Mutating a minibinder against the SANBR BTB domain

The target is the BTB domain of human SANT and BTB domain regulator of class switch recombination (SANBR). Its binder is a 65-residue minibinder that meets it with two helices.

Target sequence: MVIHVCDEAKNLKEDFTCPRDLLISEMKYFAEYLSMDAQRWEEVDISVHCDVHIFNWLIKYIKRNTKENKDCEMPTLEPGNVISILISSEFLKMDSLVEQCIQYCHKNM

Starting binder: SRKLKVKFLFFRGEAFARLLRKTKRLVKREGSKGYMYLYAMLQREYRKNMARYYKQLAIYKKENQ

Predicted complex (target, then binder):
Amino acid sequence: MVIHVCDEAKNLKEDFTCPRDLLISEMKYFAEYLSMDAQRWEEVDISVHCDVHIFNWLIKYIKRNTKENKDCEMPTLEPGNVISILISSEFLKMDSLVEQCIQYCHKNM
Amino acid sequence: SRKLKVKFLFFRGEAFARLLRKTKRLVKREGSKGYMYLYAMLQREYRKNMARYYKQLAIYKKENQ
Repeated sequence: MVIHVCDEAKNLKEDFTCPRDLLISEMKYFAEYLSMDAQRWEEVDISVHCDVHIFNWLIKYIKRNTKENKDCEMPTLEPGNVISILISSEFLKMDSLVEQCIQYCHKNM
Repeated sequence: SRKLKVKFLFFRGEAFARLLRKTKRLVKREGSKGYMYLYAMLQREYRKNMARYYKQLAIYKKENQ
């Protein structure tokens, strides 16, 4: 399924693809949205406002254990991205990642 | 669209509010420098978000008179 990401601060738009089940299991924000609209599920276009580079990081993160991501570099938390990832992961209700970001900030700040 | 931007800023504000509550409890319980810095940074970013939200909401209301 396709996710339309709008980064209005930089006037960027980018589309991302992700298996429906992975998106729902990793990003509880979409679990509520897609569950409510089950009849149009295959044709539902999803739009989010997020930094495109941050959303790209998040997509790589949720695909971390898939076969298709086997040889891909694992995305890492860094001083330059951790706050943006924390805010986005809380918005998307990615509970485990939120906790990882808080612990990162505690240890490295 | 203006409507979607207003909704986005509102929901991001709620996310900041949840993070601020979580972080405040951690500061109170542990008092670490790392949590205190995170809390202050989140307060600043929350205030920026809410200022932008109210500005966009006011414009949206004018556009839909």

The target's site combines a helical surface, including I83, L86, I87, E90, F91 and H106, with a strand running from S47 to H49. All structures and outcomes here are computed predictions, untested by experiment. Each mutant is compared with the parent, meaning the best design so far.

How does R to D at position 12 alter recognition of the target? This first-helix arginine rests against target I87.

Result: Predicted recognition worsens, and the parent stays. The binder shifts, putting D12 against target F91 and making backbone hydrogen bonds to target S47, while contacts from binder K5, F8 and F11 are lost. A short acid probably covers the hydrophobic I87 less well than arginine's long stem.

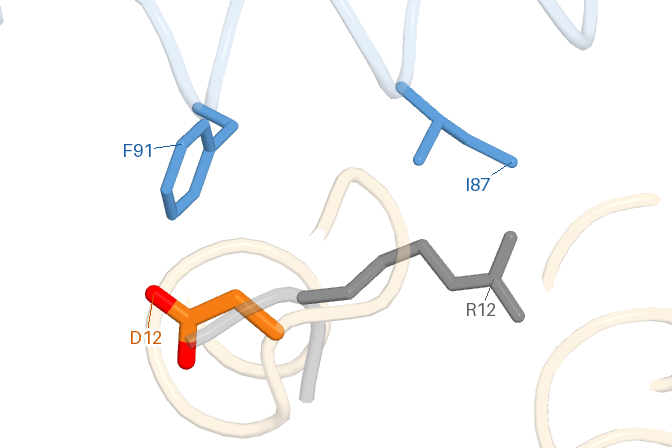
R to D at position 12, with the old side chain gray, the new one orange, and target I87 and F91 blue. In every panel, a dashed line is a polar contact in that particular model; the text counts only contacts that most of the models share.

What would you expect from F to Q at position 8 with L to F at position 19? Binder F8 contacts target H49 and F91, while L19 sits against target L86, I87 and E90.

Result: Predicted binding is far weaker, and the pair is dropped. No reliable bound arrangement emerges, so contacts cannot show which mutation is responsible.

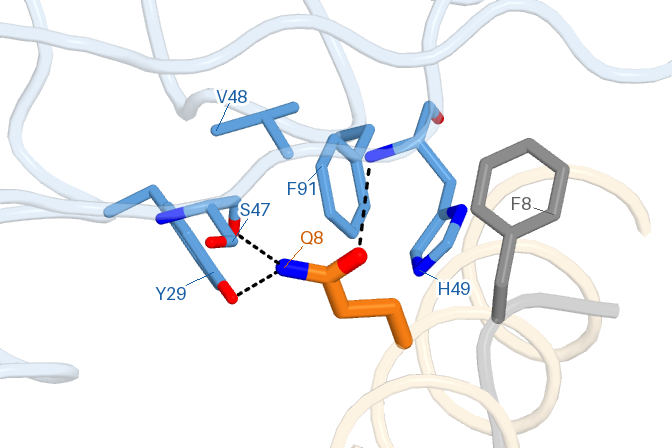
F to Q at position 8, near target Y29, H49 and F91.

Could F to R at position 8 with G to L at position 34 boost binding? F8 lies against target H49 and F91, and G34, in the second helix, grazes target C105, H106 and M109.

Result: No, predicted binding falls sharply, and neither is kept. R8 meets target V48 in place of H49 and F91, and L34 leans on target H106. Losing the ring or adding bulk at position 34 could be the cause.

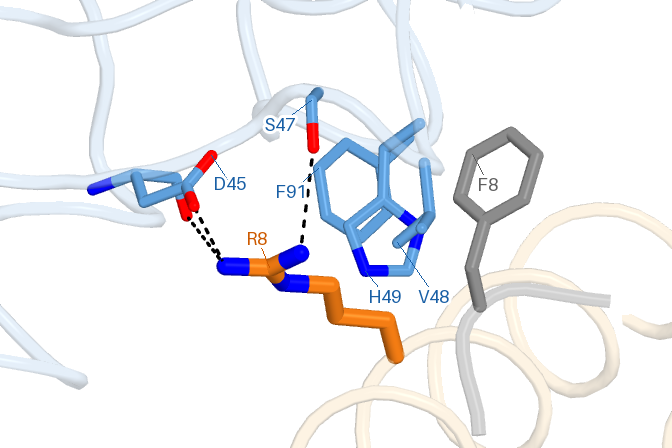
F to R at position 8, near target V48, H49 and F91.

How does K to L at position 5 affect recognition? This first-helix lysine lies against target E8 and forms a salt bridge with it.

Result: Predicted recognition improves, and this mutant becomes the parent. L5 still contacts target E8, and binder L38 gains contact with target I102. Nonpolar packing here may be worth more than the salt bridge, as charge pairs must compete with water.

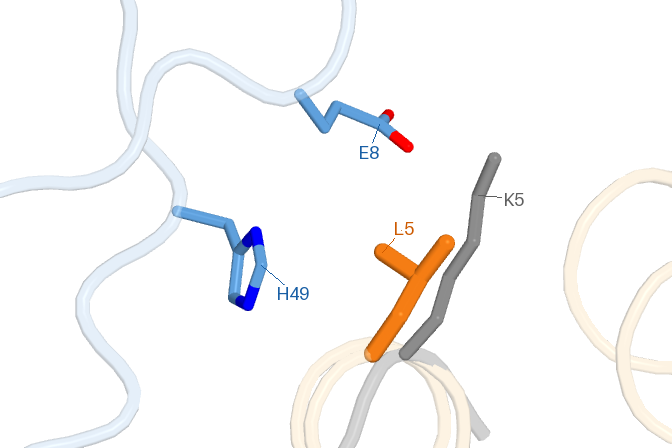
K to L at position 5, with target E8 and H49.

What, if anything, should E to F at position 45 do to binding? This second-helix glutamate only brushes target I83.

Result: Probably nothing, as the prediction is about level and the parent stays. The ring settles on I83, but the added hydrophobic contact brings no evident benefit.

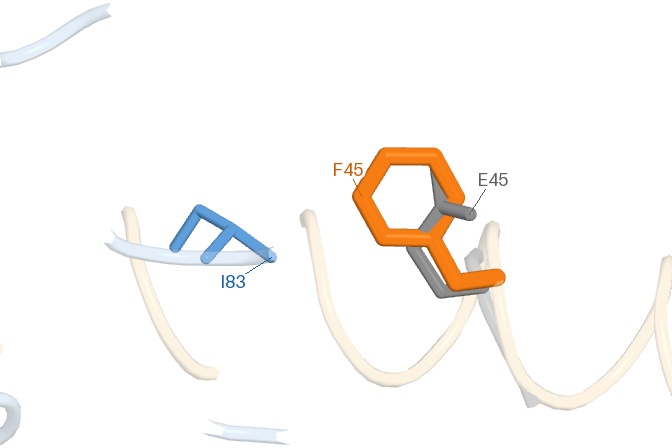
E to F at position 45, with target I83.

Could Y to R at position 35 with E to I at position 45 tighten binding? Y35 contacts target I102 and hydrogen bonds to target H106, which it also lies against. E45 skims target I83.

Result: No, predicted binding weakens, and both are discarded. R35 stays against H106 but loses the hydrogen bond and I102, while I45 hardly reaches target I83 and I87. Losing the tyrosine is the likelier cause, though it is not tested alone.

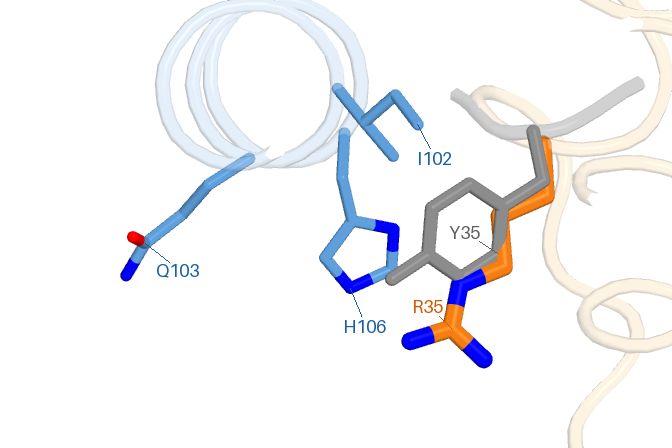
Y to R at position 35, with target I102, Q103 and H106.

How does Y to F at position 37 change recognition? This second-helix tyrosine rests on target M109.

Result: Predicted recognition is essentially unchanged, so the parent remains. F37 keeps the same contact, suggesting that the hydroxyl contributes little.

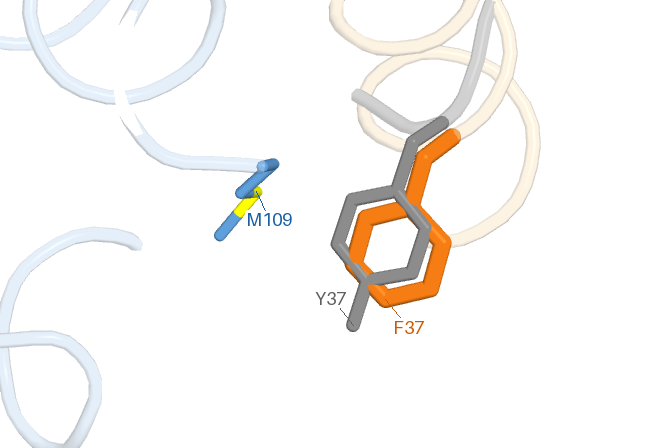
Y to F at position 37, with target M109.

What would you expect L to I at position 19 to do? This first-helix leucine nestles against target L86, I87 and E90.

Result: Binding is predicted to be much weaker, and leucine stays. I19 keeps L86 and E90 but loses I87, and binder L5 and Y37 lose their contacts with target E8 and M109. Isoleucine is the same size but branches nearer the backbone, so shape appears to matter here.

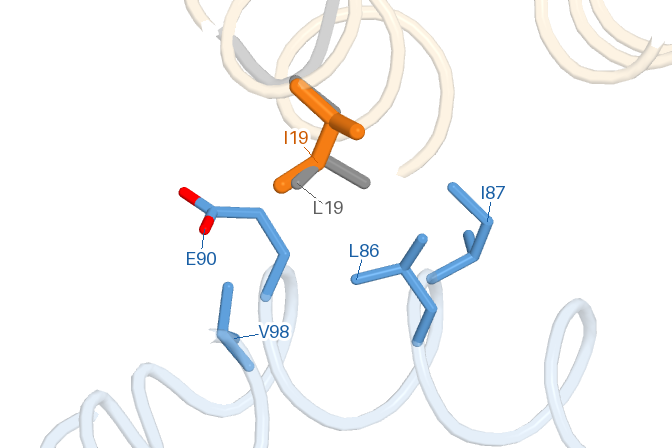
L to I at position 19, with target L86, I87, E90 and V98.

Could F to I at position 16 strengthen binding? This first-helix phenylalanine sits on target I87.

Result: Yes, predicted binding improves, making this the parent, with L5 retained. I16 still meets I87, and binder L42 and E45 now reach it too. The smaller side chain may let the second helix close around that residue.

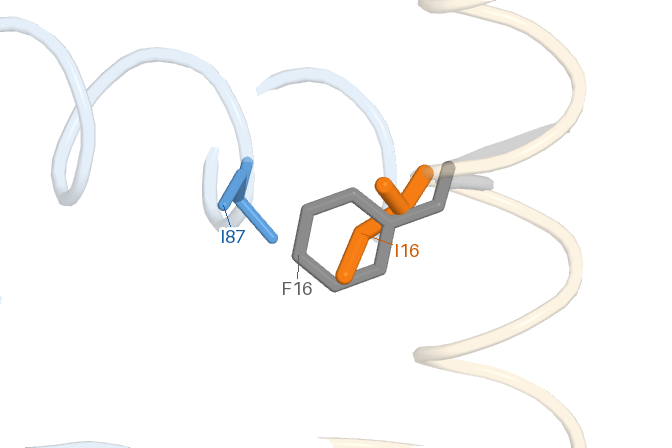
F to I at position 16, with target I87.

How do F to G at position 8 and E to P at position 30 alter recognition? F8 contacts target H49 and F91, while E30, late in the first helix, scarcely meets target H106.

Result: Modelled recognition worsens, and the parent stands. G8 only grazes H49, and P30 has no lasting contact. Binder L5 loses target H49, and binder K22 loses the parent's salt bridge to target E99. The missing ring may matter, and both new residues also tend to destabilise helices.

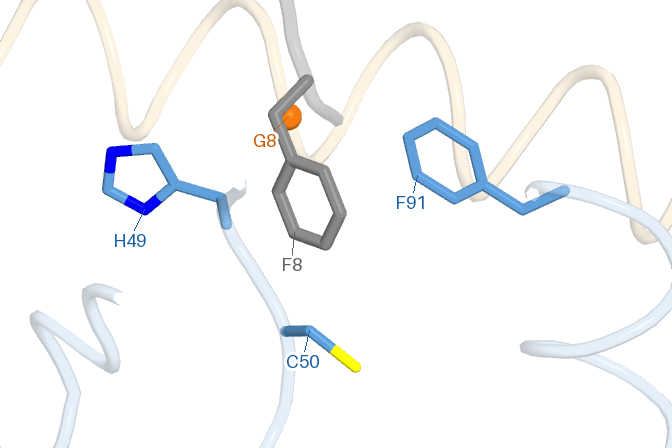
F to G at position 8, with target H49, C50 and F91.

What might L to M at position 4 with K to I at position 33 do to binding? L4 lightly touches target H49, as K33 does target M109.

Result: Probably little, since the prediction holds level, and neither is kept. M4 finds no steady partner and I33 remains at the edge of M109, so neither seems to add useful contact.

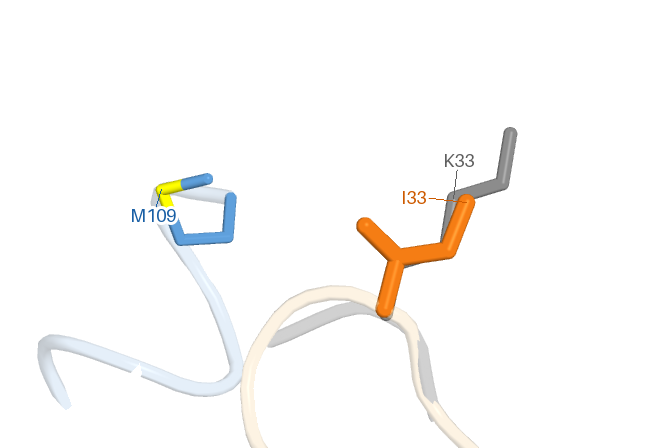
K to I at position 33, with target M109.

Could L to F at position 4 with L to E at position 42 boost binding? L4 brushes target H49, and L42, in the second helix, lies on target I87.

Result: No, predicted binding stays about level, and the parent is retained. F4 lies along target S47, V48 and H49, but E42 gives up I87 and only skims target L86. Binder F11 also loses target F91. The gains and losses may cancel.

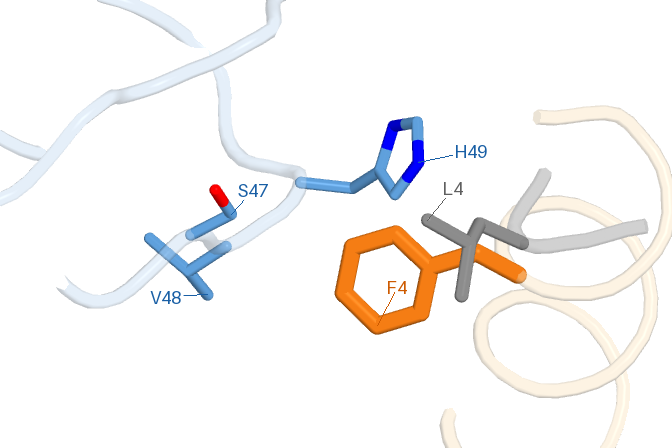
L to F at position 4, with target S47, V48 and H49.

How do L to W at position 19 and L to K at position 38 affect recognition? L19 contacts target L86, I87 and E90, and L38 contacts target L86, I102 and C105.

Result: Predicted recognition is far worse, and both are rejected. The binder cannot be placed with confidence. Tryptophan may be too bulky, or lysine's charge may suit its nonpolar surroundings poorly, but the effects cannot be separated.

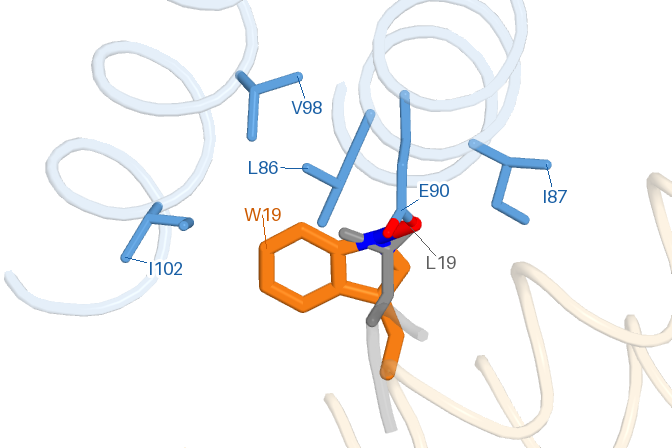
L to W at position 19, near target L86, I87 and E90.

What would you expect from L to A at position 38? This second-helix leucine spans target L86, I102 and C105.

Result: Predicted binding hardly moves, and the parent stays. A38 keeps only C105, while binder Y37 gains contact with target I83, which may make up for the shorter side chain.

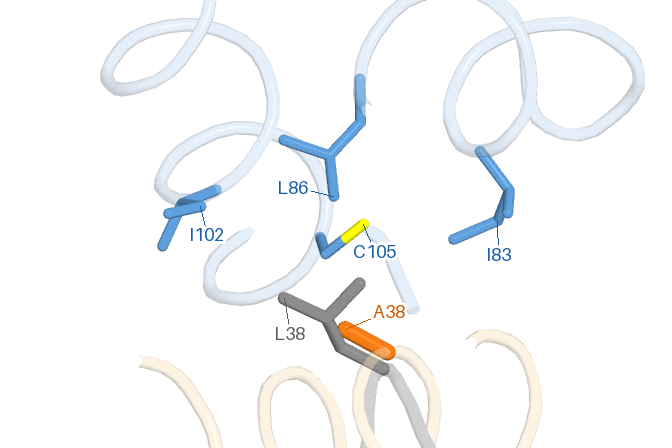
L to A at position 38, with target I83, L86, I102 and C105.

Could M to I at position 41 improve binding? This second-helix methionine leans on target I83.

Result: No, predicted binding declines, and methionine stays. I41 contacts target I83 and M109, and binder R18 gains a hydrogen bond to the backbone of target E90, but binder K22 loses its salt bridge to target E99. The stiffer side chain may seat the binder differently, though the contacts do not clearly explain the decline.

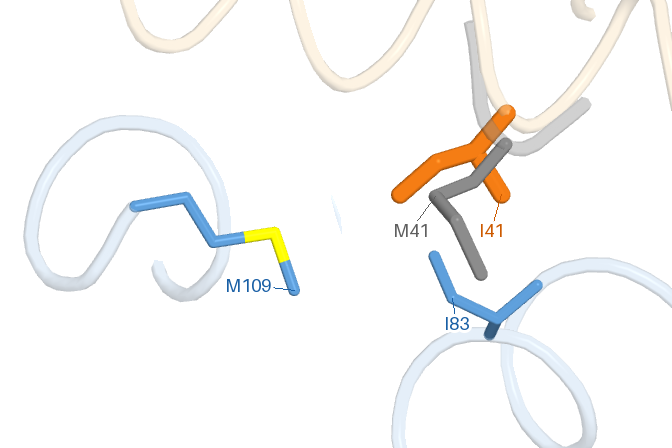
M to I at position 41, with target I83 and M109.

How do F to Q at position 8 and F to E at position 11 alter recognition? Both first-helix rings rest on target F91, and F8 also meets target H49.

Result: Predicted recognition improves, and both join L5 and I16 in a new parent. Q8 and E11 each hydrogen bond to target Y29 while keeping contact with F91. Q8 also touches target V48 and hydrogen bonds to the H49 backbone, and binder L4 settles against target S47 and H49. The pair probably satisfies polar groups that phenylalanine cannot, although neither mutation can be credited alone.

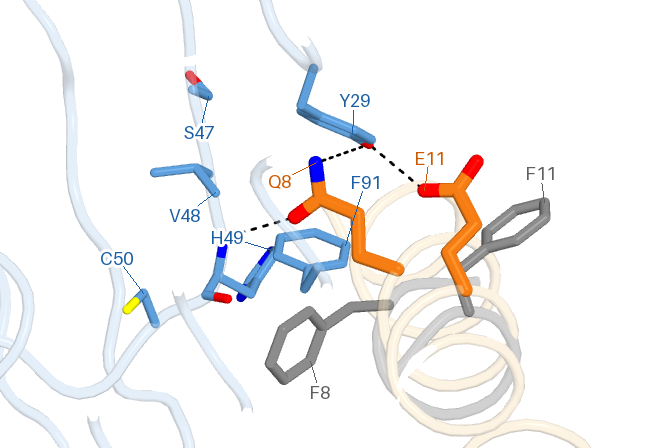
F to Q at position 8 and F to E at position 11, near target Y29, V48, H49 and F91.

What, if anything, should Q to N at position 56 do to binding? This second-helix glutamine only just reaches target E8.

Result: Probably nothing, as predicted binding is about the same, and the parent stays. N56 is similarly marginal, so shortening the side chain appears to cost little.

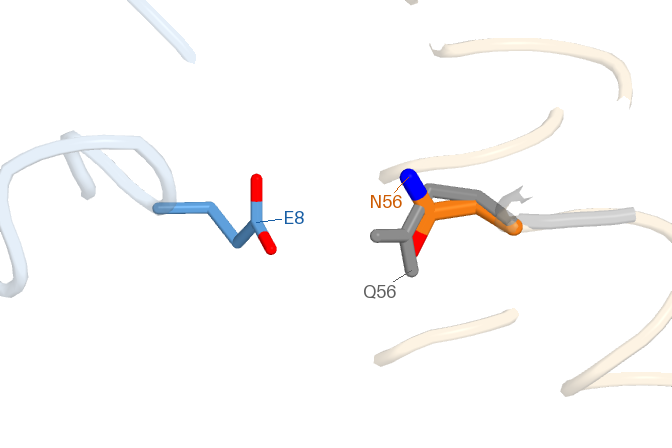
Q to N at position 56, with target E8.

The best design carries K to L at position 5, F to Q at position 8, F to E at position 11 and F to I at position 16. It is predicted to bind far better than the start, with a confidently modelled interface.

Final binder: SRKLLVKQLFERGEAIARLLRKTKRLVKREGSKGYMYLYAMLQREYRKNMARYYKQLAIYKKENQ

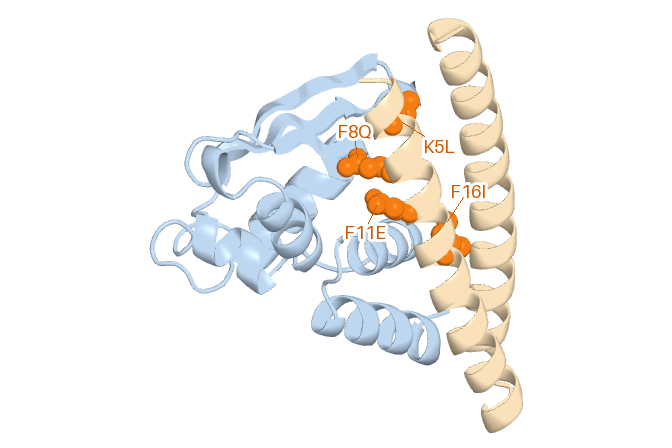
The final complex, with the target pale blue, the binder pale orange and the side chains that differ from the start as orange spheres.

The predictions favor a binder that fits closely around target L86 and I87, with leucine at position 19 and isoleucine rather than phenylalanine at 16. Toward the strand, they favor leucine at 5 and the pairing of glutamine at 8 with glutamate at 11, which offers hydrogen bonds to target Y29 and the H49 backbone. The best model also keeps arginine at 12 on target I87, methionine at 41 on target I83 and tyrosine at 35 bonded to target H106, with salt bridges from binder R18, K22 and R52 to target E90, E99 and E8, respectively.

The predictions disfavor isoleucine at binder position 19 or 41 and aspartate at 12. Aromatic residues at 19, arginine or glycine at 8, and arginine at 35 also fare poorly, though each is seen only alongside another mutation. Phenylalanine at 37 or 45, alanine at 38 and asparagine at 56 are tolerated without predicted gain.